# Substitutions in a minibinder against a Crp-type protein

Our target is an HTH crp-type domain-containing protein from Sphingomonadales, or possibly one domain of it: MLRKLSKRTALSNIEREALLSLPSRSAAFDRGAYMVREGDKVETCYALVNGFAYRQKMAGSGARQILSIHLRGDMVDLQNSLLDVADHSVQALTRVEAVSIPRKAVIDLAAEHPNIARALWRDTLIDGSIFREWMLNIGQRDAHQRIAHLFCELAVRQEAADMCEGPNFAWPMTQEQIGDATGLTSVHVNRTVQRMRGEGLINTANQTVTIEDWPALQAAADFSRAYLHLPEARAEGR

We start from this 72-residue helical minibinder: SGEEEEIRREAYRAYKRLQRLLGRANDRIRRDGGDPKEAILIVFLMMLERLAAVELDEEMLDDIEEIIDEME

Co-folded model of the target and the binder:
């Protein structure tokens, strides 16, 4: 079976065999479970196969900041494959199904195969781009903009991952978690979401969000998808 | 140019198809105990495609789909 792939791609037979020889195991995490704890020695990387995960860090006060959301097709802990100790935690936002890969195997793969090393490096740079946009969101946008922006980002990322059809997409975050991602209280989040519903921008039901008016939501969010570095059907023209 | 737009559309369609194949491979791991190595391969192919280090043509995507079908 895999010999067919070797005849039709730019990947060398050696690269394909190396990928397929990775020691890997299925892993599962219940909602809220730690995939990585801050302070852990890094031994394992994950490729998400189903569900959502998030990166988080606690301030000295005990306040939580959600730093990023991850969905299927993301490799989490890639930045930790070269660092010895986890400097933040990764938790399951929903039930997560993942493939676990030993850190050493990822390092060895990248050392042997320049194309794979470049792919891992680019993936880390894209994560950095998203972190910068979240910093801009919290630092310079108001509550309505911050929450609208988070809706736009997760809708675009889920569409790109082929996880949704049309205007409906999964929204597994609680109001407290939205607050932890946006630097807002859960009361302020609730008030803002209700305002957005009344404005005809979104509708919310049972862990699903429907975008009622994409152009209006995008404008309200100050949203541009360029920082996501995703393939596009058309050139970004906005 | 119209040629540049068509190349972009083809790359987008191939990327989306690879994402759907990832979803099918992931479902096999969850439900059927399938080999997680297909999911890993697809994840790395998506990363390499984003670097333009691999061009995904329809024949390769058909071959990947056949591999997944034979495991189901």
């Amino acid at each position: 079976m895999l010999r067919k792939l070797s005849k039709r791609t730019a990947l060398s037979n050696i690269e394909r065999e190396a990928l397929l020889s990775l020691p890997s195991r299925s892993a599962a995490f219940d909602r809220g479970a730690y995939m990585v704890r801050e302070g852990d020695k890094v031994e394992t990387c994950y490729a998400l196969v189903n569900g959502f995960a998030y990166r988080q860090k606690m301030a000295g006060s005990g306040a939580r900041q959600i730093l990023s959301i991850h969905l299927r097709g993301d490799m989490v802990d890639l930045q930790n494959s070269l660092l010895d100790v986890a400097d933040h935690s990764v938790q399951a936002l929903t039930r997560v199904e993942a493939v676990s890969i030993p850190r050493k195997a990822v390092i060895d793969l990248a050392a042997e195969h320049p194309n794979i090393a470049r792919a891992l490096w680019r993936d880390t740079l894209i994560d950095g781009s998203i972190f910068r946009e979240w910093m801009l969101n919290i630092g310079q946008r108001d509550a309505h903009q911050r929450i609208a922006h988070l809706f736009c980002e997760l809708a675009v990322r889920q569409e790109a991952a082929d996880m949704c059809e049309g205007p409906n997409f999964a929204w597994p975050m609680t109001q407290e978690q939205i607050g932890d991602a946006t630097g807002l209280t859960s009361v302020h989040v609730n008030r803002t979401v209700q305002r957005m519903r009344g404005e005809g921008l979104i509708n919310t039901a049972n862990q699903t969000v429907t975008i009622e008016d994409w152009p209006a939501l995008q404008a309200a969010a100050d949203f541009s998808r360029a920082y996501l570095h995703l393939p596009e059907a058309r050139a970004e023209g906005r | 140019s119209g040629e540049e737009e068509e190349i972009r559309r083809e790359a987008y369609r191939a990327y989306k198809r690879l994402q759907r194949l990832l979803g099918r491979a992931n479902d096999r791991i969850r439900r059927d105990g399938g080999d997680p190595k297909e999911a890993i391969l697809i994840v790395f192919l998506m990363m390499l495609e984003r670097l333009a280090a691999v061009e995904l043509d329809e024949e390769m995507l058909d071959d990947i789909e056949e591999i997944i079908d034979e495991m189901e």

Let's look at the site. The binder's first helix lies along target residues Glu159 to Asp162 and the loop from Pro231 to Ala235. Its second helix covers a largely hydrophobic surface that includes target Leu19, Met75, Val99 and Leu120.

All structures and binding effects here are computed, so take them as plausible estimates rather than measurements. Each variant carries substitutions in the binder and is built from, and compared with, the best design so far, the incumbent.

## Glutamate 5 to isoleucine, tyrosine 12 to methionine, leucine 22 to tyrosine

This variant is predicted to bind worse, and we keep the starting design. Binder Tyr12 normally rests against target Pro231, Glu232 and Ala233, while the other two positions only graze the target. Losing that broad ring may matter, but the variant cannot be placed reliably.

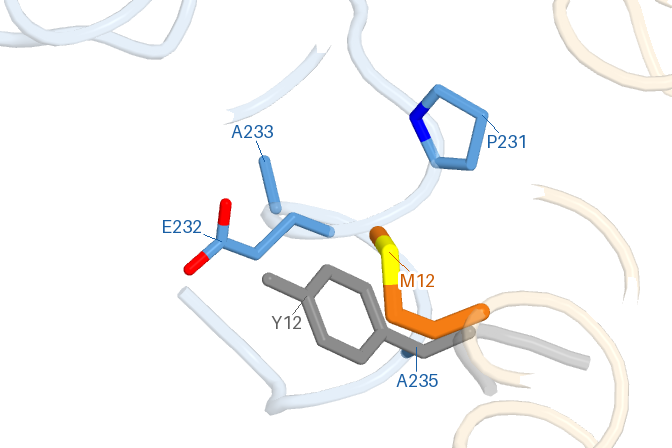
Tyrosine 12 to methionine near target Pro231, Glu232 and Ala233, with the old side chain gray, the new one orange and target residues blue. Each close-up shows one of several predicted models, with close polar atoms joined by dashes; the text goes by what most predictions agree on, which may be fewer bonds.

## Tyrosine 15 to glutamine, glutamine 19 to methionine

This pair is predicted to be neutral and is not carried forward. Each new side chain inherits its predecessor's partner: binder Gln15 meets target Pro231, and binder Met19 meets target Ala161.

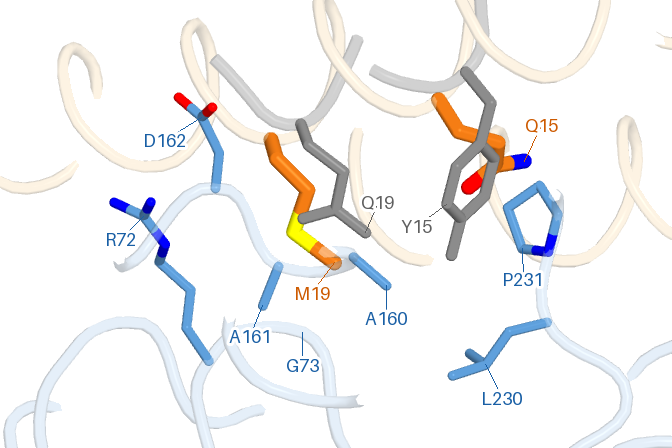
Tyrosine 15 to glutamine and glutamine 19 to methionine, near target Ala161 and Pro231.

## Lysine 16 to phenylalanine, glutamine 19 to valine, glycine 23 to glutamine

Predicted affinity is lower, so the incumbent stays. Binder Lys16 forms a salt bridge with target Asp162 and a hydrogen bond to the backbone of target Glu159. A phenylalanine side chain can do neither, though with three substitutions and no dependable complex, that remains a suspicion.

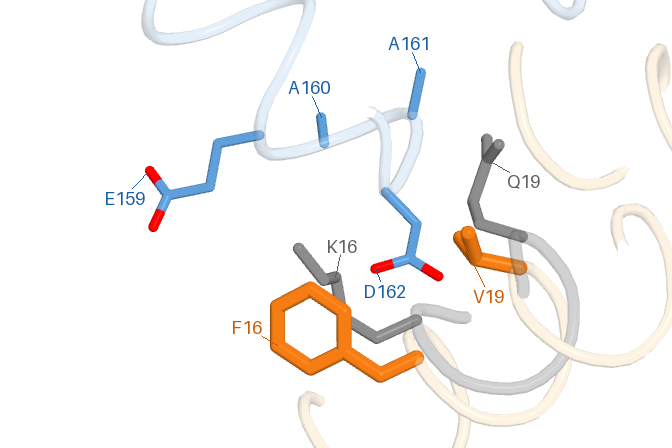
Lysine 16 to phenylalanine and glutamine 19 to valine, beside target Glu159 to Asp162.

## Glutamine 19 to valine, methionine 47 to leucine

These substitutions are predicted to impair binding, and we drop them. No clear binding mode emerges. Valine is a poor helix former, and branched leucine may not reach target Leu120 and Asp123 as binder Met47 does.

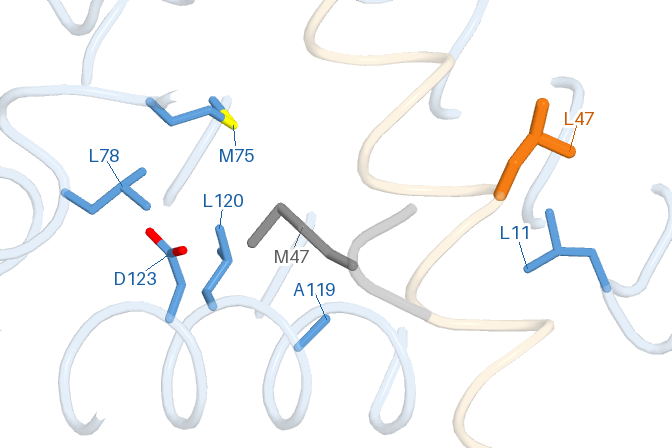
Methionine 47 to leucine, overlaid on the earlier pose near target Leu120 and Asp123.

## Methionine 60 to phenylalanine

The predicted effect is positive, and this variant becomes the incumbent. On the binder's third helix, Met60 has no lasting contact with the target, whereas Phe60 reaches target Leu11 and Arg16. A rigid ring plausibly extends the buried surface where a flexible chain does not settle.

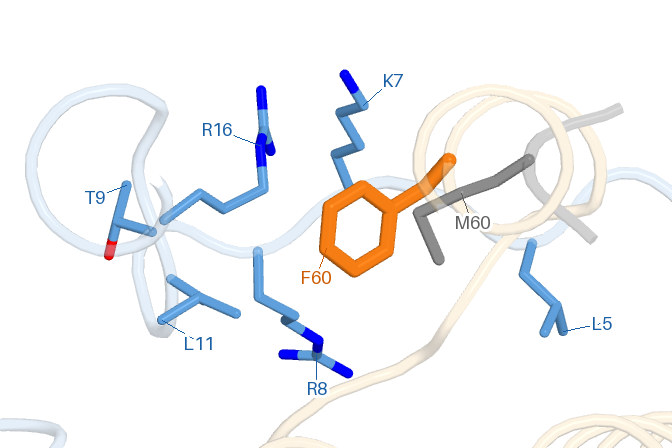
Methionine 60 to phenylalanine, near target Leu11 and Arg16.

## Glutamine 19 to methionine, glycine 23 to alanine, asparagine 26 to glycine

This variant is predicted to bind better, and all three substitutions go forward. Binder Met19 keeps target Ala161 and adds target Arg72 and Asp162, while binder Ala23 also leans on that arginine. Binder Gly26 gives up contacts with target Val49 and Glu97, but its backbone hydrogen-bonds to target Asn50, which also bonds to binder Arg30. The first helix seems to fit more closely, though we cannot credit any one substitution.

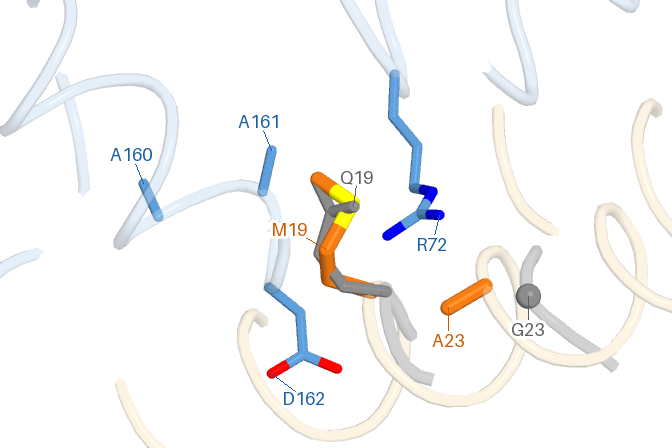
Glutamine 19 to methionine and glycine 23 to alanine, near target Arg72, Ala161 and Asp162.

## Lysine 37 to leucine, arginine 50 to glutamine, isoleucine 67 to tyrosine

Predicted affinity is far lower, and the incumbent holds. Binder Lys37 hydrogen-bonds to the target backbone at Leu20 and Leu22, and binder Arg50 does so at target His229; binder Ile67 only brushes target Arg16. Losing those bonds could explain why the variant finds no convincing position.

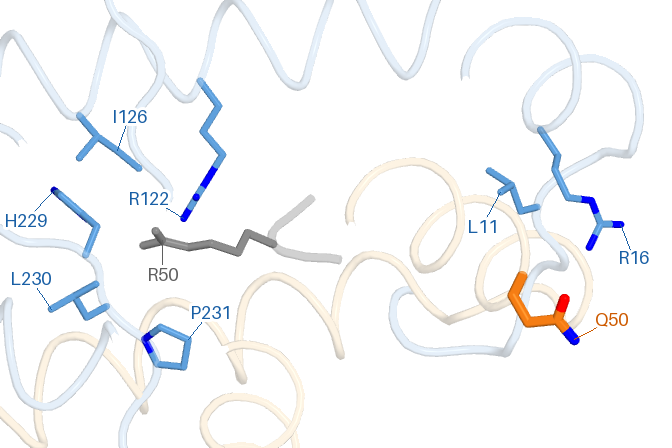
Arginine 50 to glutamine, overlaid on the earlier pose near target Arg122 and His229.

## Isoleucine 29 to methionine, phenylalanine 60 to leucine

The pair is predicted to be deleterious and is set aside. Binder Met29 trades target Glu97 for Ser26 and Val99, binder Leu60 loses touch with target Leu11, and the hydrogen bonds to target Asn50 disappear. Given its earlier predicted benefit, the missing phenylalanine is a likely contributor.

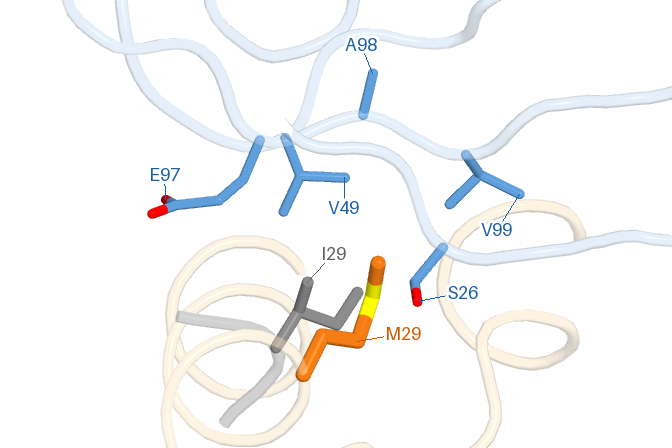
Isoleucine 29 to methionine, near target Ser26, Glu97 and Val99.

## Tyrosine 15 to tryptophan, glycine 26 to histidine

Here the predicted effect is negative, so neither stays. Binder Trp15 hydrogen-bonds to the backbone of target Ala160, and binder His26 touches target Val49 and Asn50 and bonds to target Glu97. Yet the hydrogen bonds to target Asn50 vanish again. Perhaps the added bulk disturbs a close fit.

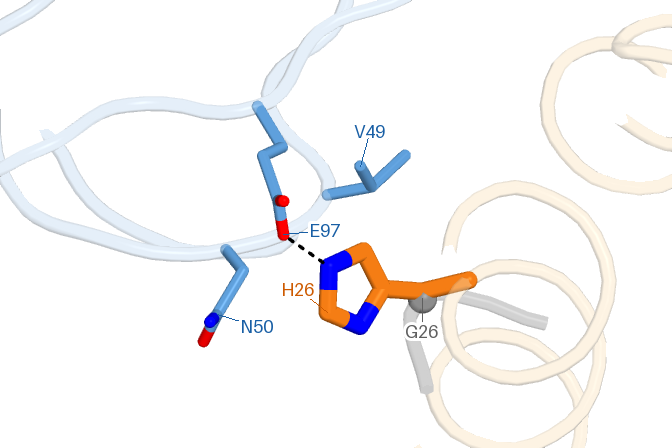
Glycine 26 to histidine, near target Val49, Asn50 and Glu97.

## Leucine 22 to phenylalanine, aspartate 27 to threonine, leucine 51 to methionine

This variant is predicted to bind far worse, and we discard it. In the incumbent, binder Leu22 lies against target Arg72, binder Asp27 grazes target Asn50, and binder Leu51 meets target Arg118 and Ala119. Without a trustworthy new complex, we cannot assign the loss.

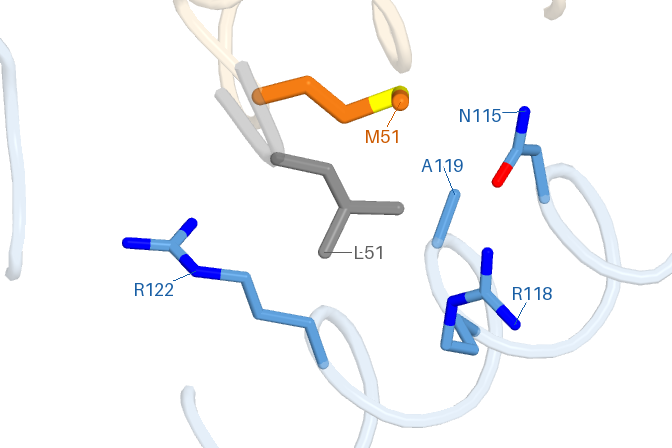
Leucine 51 to methionine, overlaid on the earlier pose near target Arg118 and Ala119.

## Arginine 50 to glutamine

Alone, this substitution is predicted to impair binding severely, and the incumbent remains. Binder Arg50 sits near target Arg122, so removing a positive charge might seem helpful. But it also reaches the backbone of target His229, and without it the binder has no reliable placement. In this particular design, that bond may outweigh the repulsion.

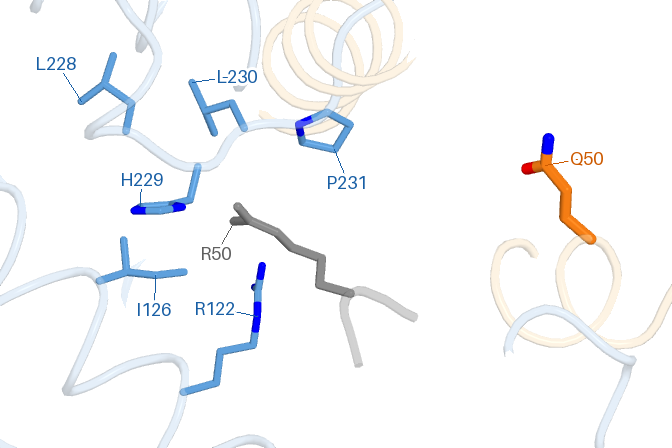
Arginine 50 to glutamine, overlaid on the earlier pose beside target Arg122, His229 and Pro231.

## Valine 54 to glutamine

The predicted effect is strongly negative, so valine stays. Binder Val54 only skims target Thr9 and Leu11, and the variant's position is uncertain. A longer polar chain may suit this spot poorly, but such light contacts do not explain so large a loss.

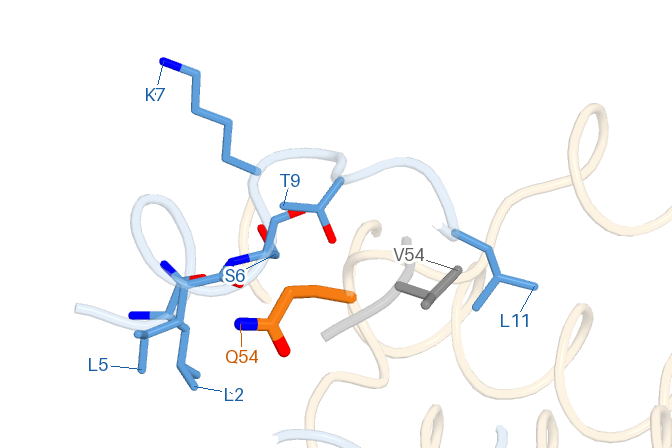
Valine 54 to glutamine, overlaid on the earlier pose near target Thr9 and Leu11.

## Lysine 16 to leucine, leucine 22 to alanine, isoleucine 29 to glutamate

Predicted affinity is much lower, and nothing is kept. Lacking a credible complex, we reason from the incumbent. The substitutions remove the amine that bonds to target Glu159, shrink the side chain against target Arg72, and put a negative charge near target Glu97. Any of these could hurt.

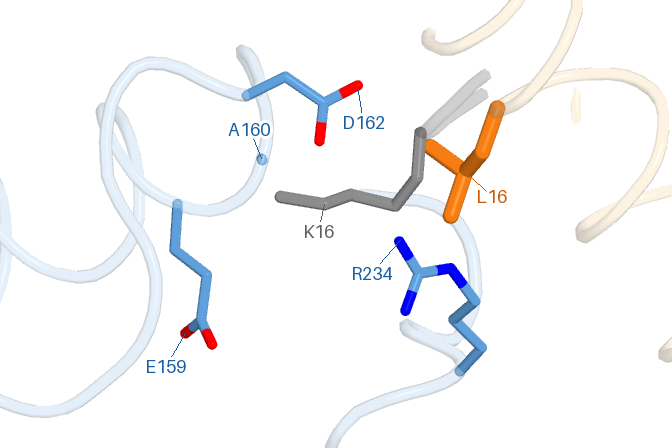
Lysine 16 to leucine, near target Glu159 and Asp162.

## Isoleucine 40 to leucine, leucine 51 to histidine

Together these are predicted to improve binding, giving us a new incumbent. Binder Leu40 retains target Val99 and Ile101 and adds target Leu22 and Ser24. Binder His51 exchanges target Arg118 for Arg122 and Asp123, and hydrogen-bonds to Arg122. A polar ring plausibly suits that charged patch, although either substitution could contribute.

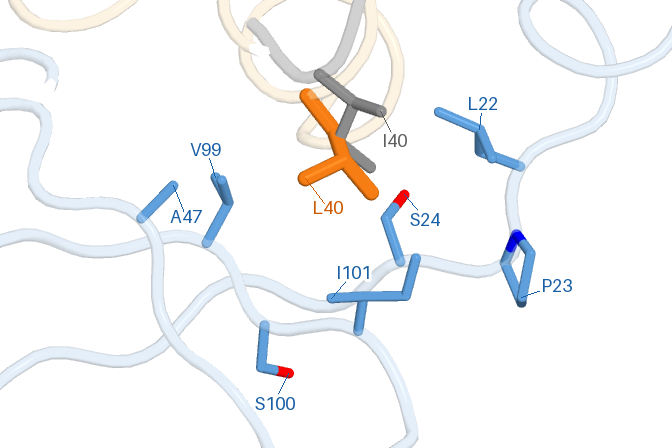
Isoleucine 40 to leucine, among target Leu22, Ser24, Val99 and Ile101.

## Isoleucine 29 to methionine, glutamate 49 to valine, arginine 50 to glutamine

This combination is predicted to be beneficial and takes over as incumbent. Binder Met29 leaves target Glu97 for Ser26, Val49 and Val99, a more hydrophobic setting. Binder Val49 forfeits a salt bridge to target Arg8. Binder Gln50 keeps target Pro231, losing both the arginine's hydrogen bonds and its like-charge encounter with target Arg122.

Notice that Gln50 alone is predicted to be very damaging in the earlier design. Context evidently matters, perhaps through binder His51 or the accompanying substitutions.

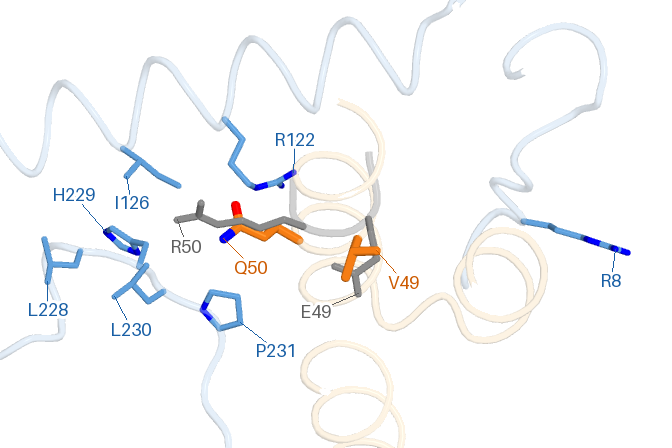
Arginine 50 to glutamine and glutamate 49 to valine, near target Arg8, Arg122 and Pro231.

## Histidine 51 to leucine

The reverted binder is predicted to bind far worse, so we keep histidine. Binder Leu51 touches target Arg122, Asp123 and Ile126, but can hydrogen-bond only through its backbone. The whole binder shifts, and its Met19 and Leu22 leave target Arg72. This suggests that histidine helps hold this design in register.

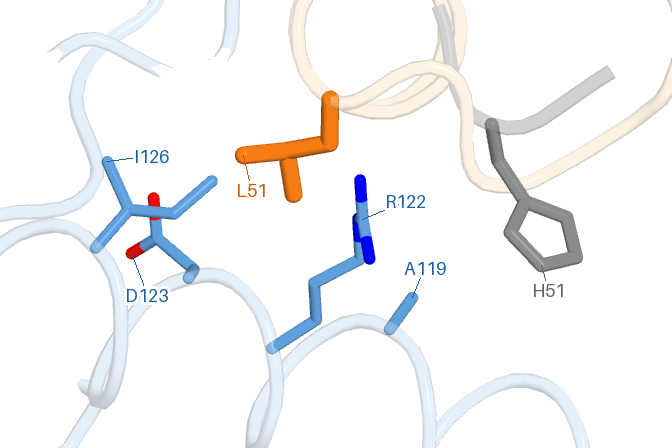
Histidine 51 to leucine near target Arg122 and Asp123, with the old binder overlaid on the new pose.

## Isoleucine 42 to threonine, aspartate 57 to asparagine

The pair is predicted to be strongly deleterious, and the incumbent stands. Neither position touches the target consistently, before or after, so their contacts offer no explanation. The distant hydrogen bonds to target Asn50 disappear, possibly reflecting a change in the binder's own fold.

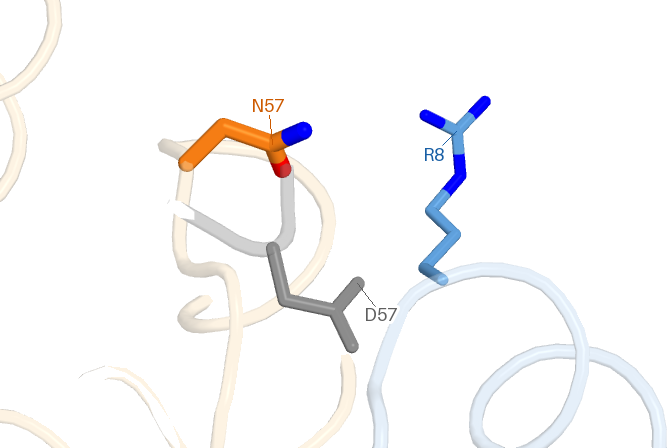
Aspartate 57 to asparagine with target Arg8, the old binder overlaid on the new pose.

## What this target wants from a binder

Our best design overall is predicted to bind far better than the start: SGEEEEIRREAYRAYKRLMRLLARAGDRMRRDGGDPKEALLIVFLMMLVQHAAVELDEEFLDDIEEIIDEME

It carries Met19, Ala23, Gly26, Met29, Leu40, Val49, Gln50, His51 and Phe60.

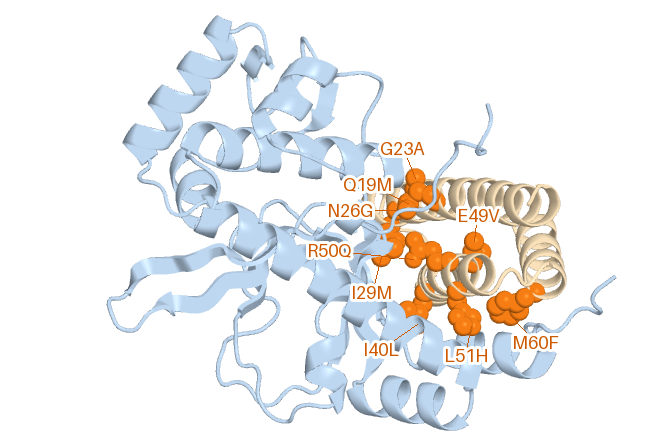
The final complex, with the target pale blue, the binder pale orange and side chains that differ from the start as orange spheres.

The predictions favor a hydrophobic second helix, with binder Leu40, Phe44 and Met47 covering the surface around target Met75, Val99 and Leu120. Single substitutions give the clearest support to the positions flanking it: aromatic Phe60 against target Leu11, hydrogen-bonding His51 beside target Arg122, and compact Val54.

Along the first helix, the evidence comes from combinations. They favor binder Tyr12 on the target's Pro231 loop, binder Lys16 donating to the target backbone, nonpolar side chains at binder positions 19, 22 and 29, and small ones at 23 and 26.

Finally, the predictions caution against crowding target Asn50, removing hydrogen bonds without compensation, and assuming that residues outside the interface are free to change. And as binder position 50 shows, a substitution's predicted effect depends on the design around it.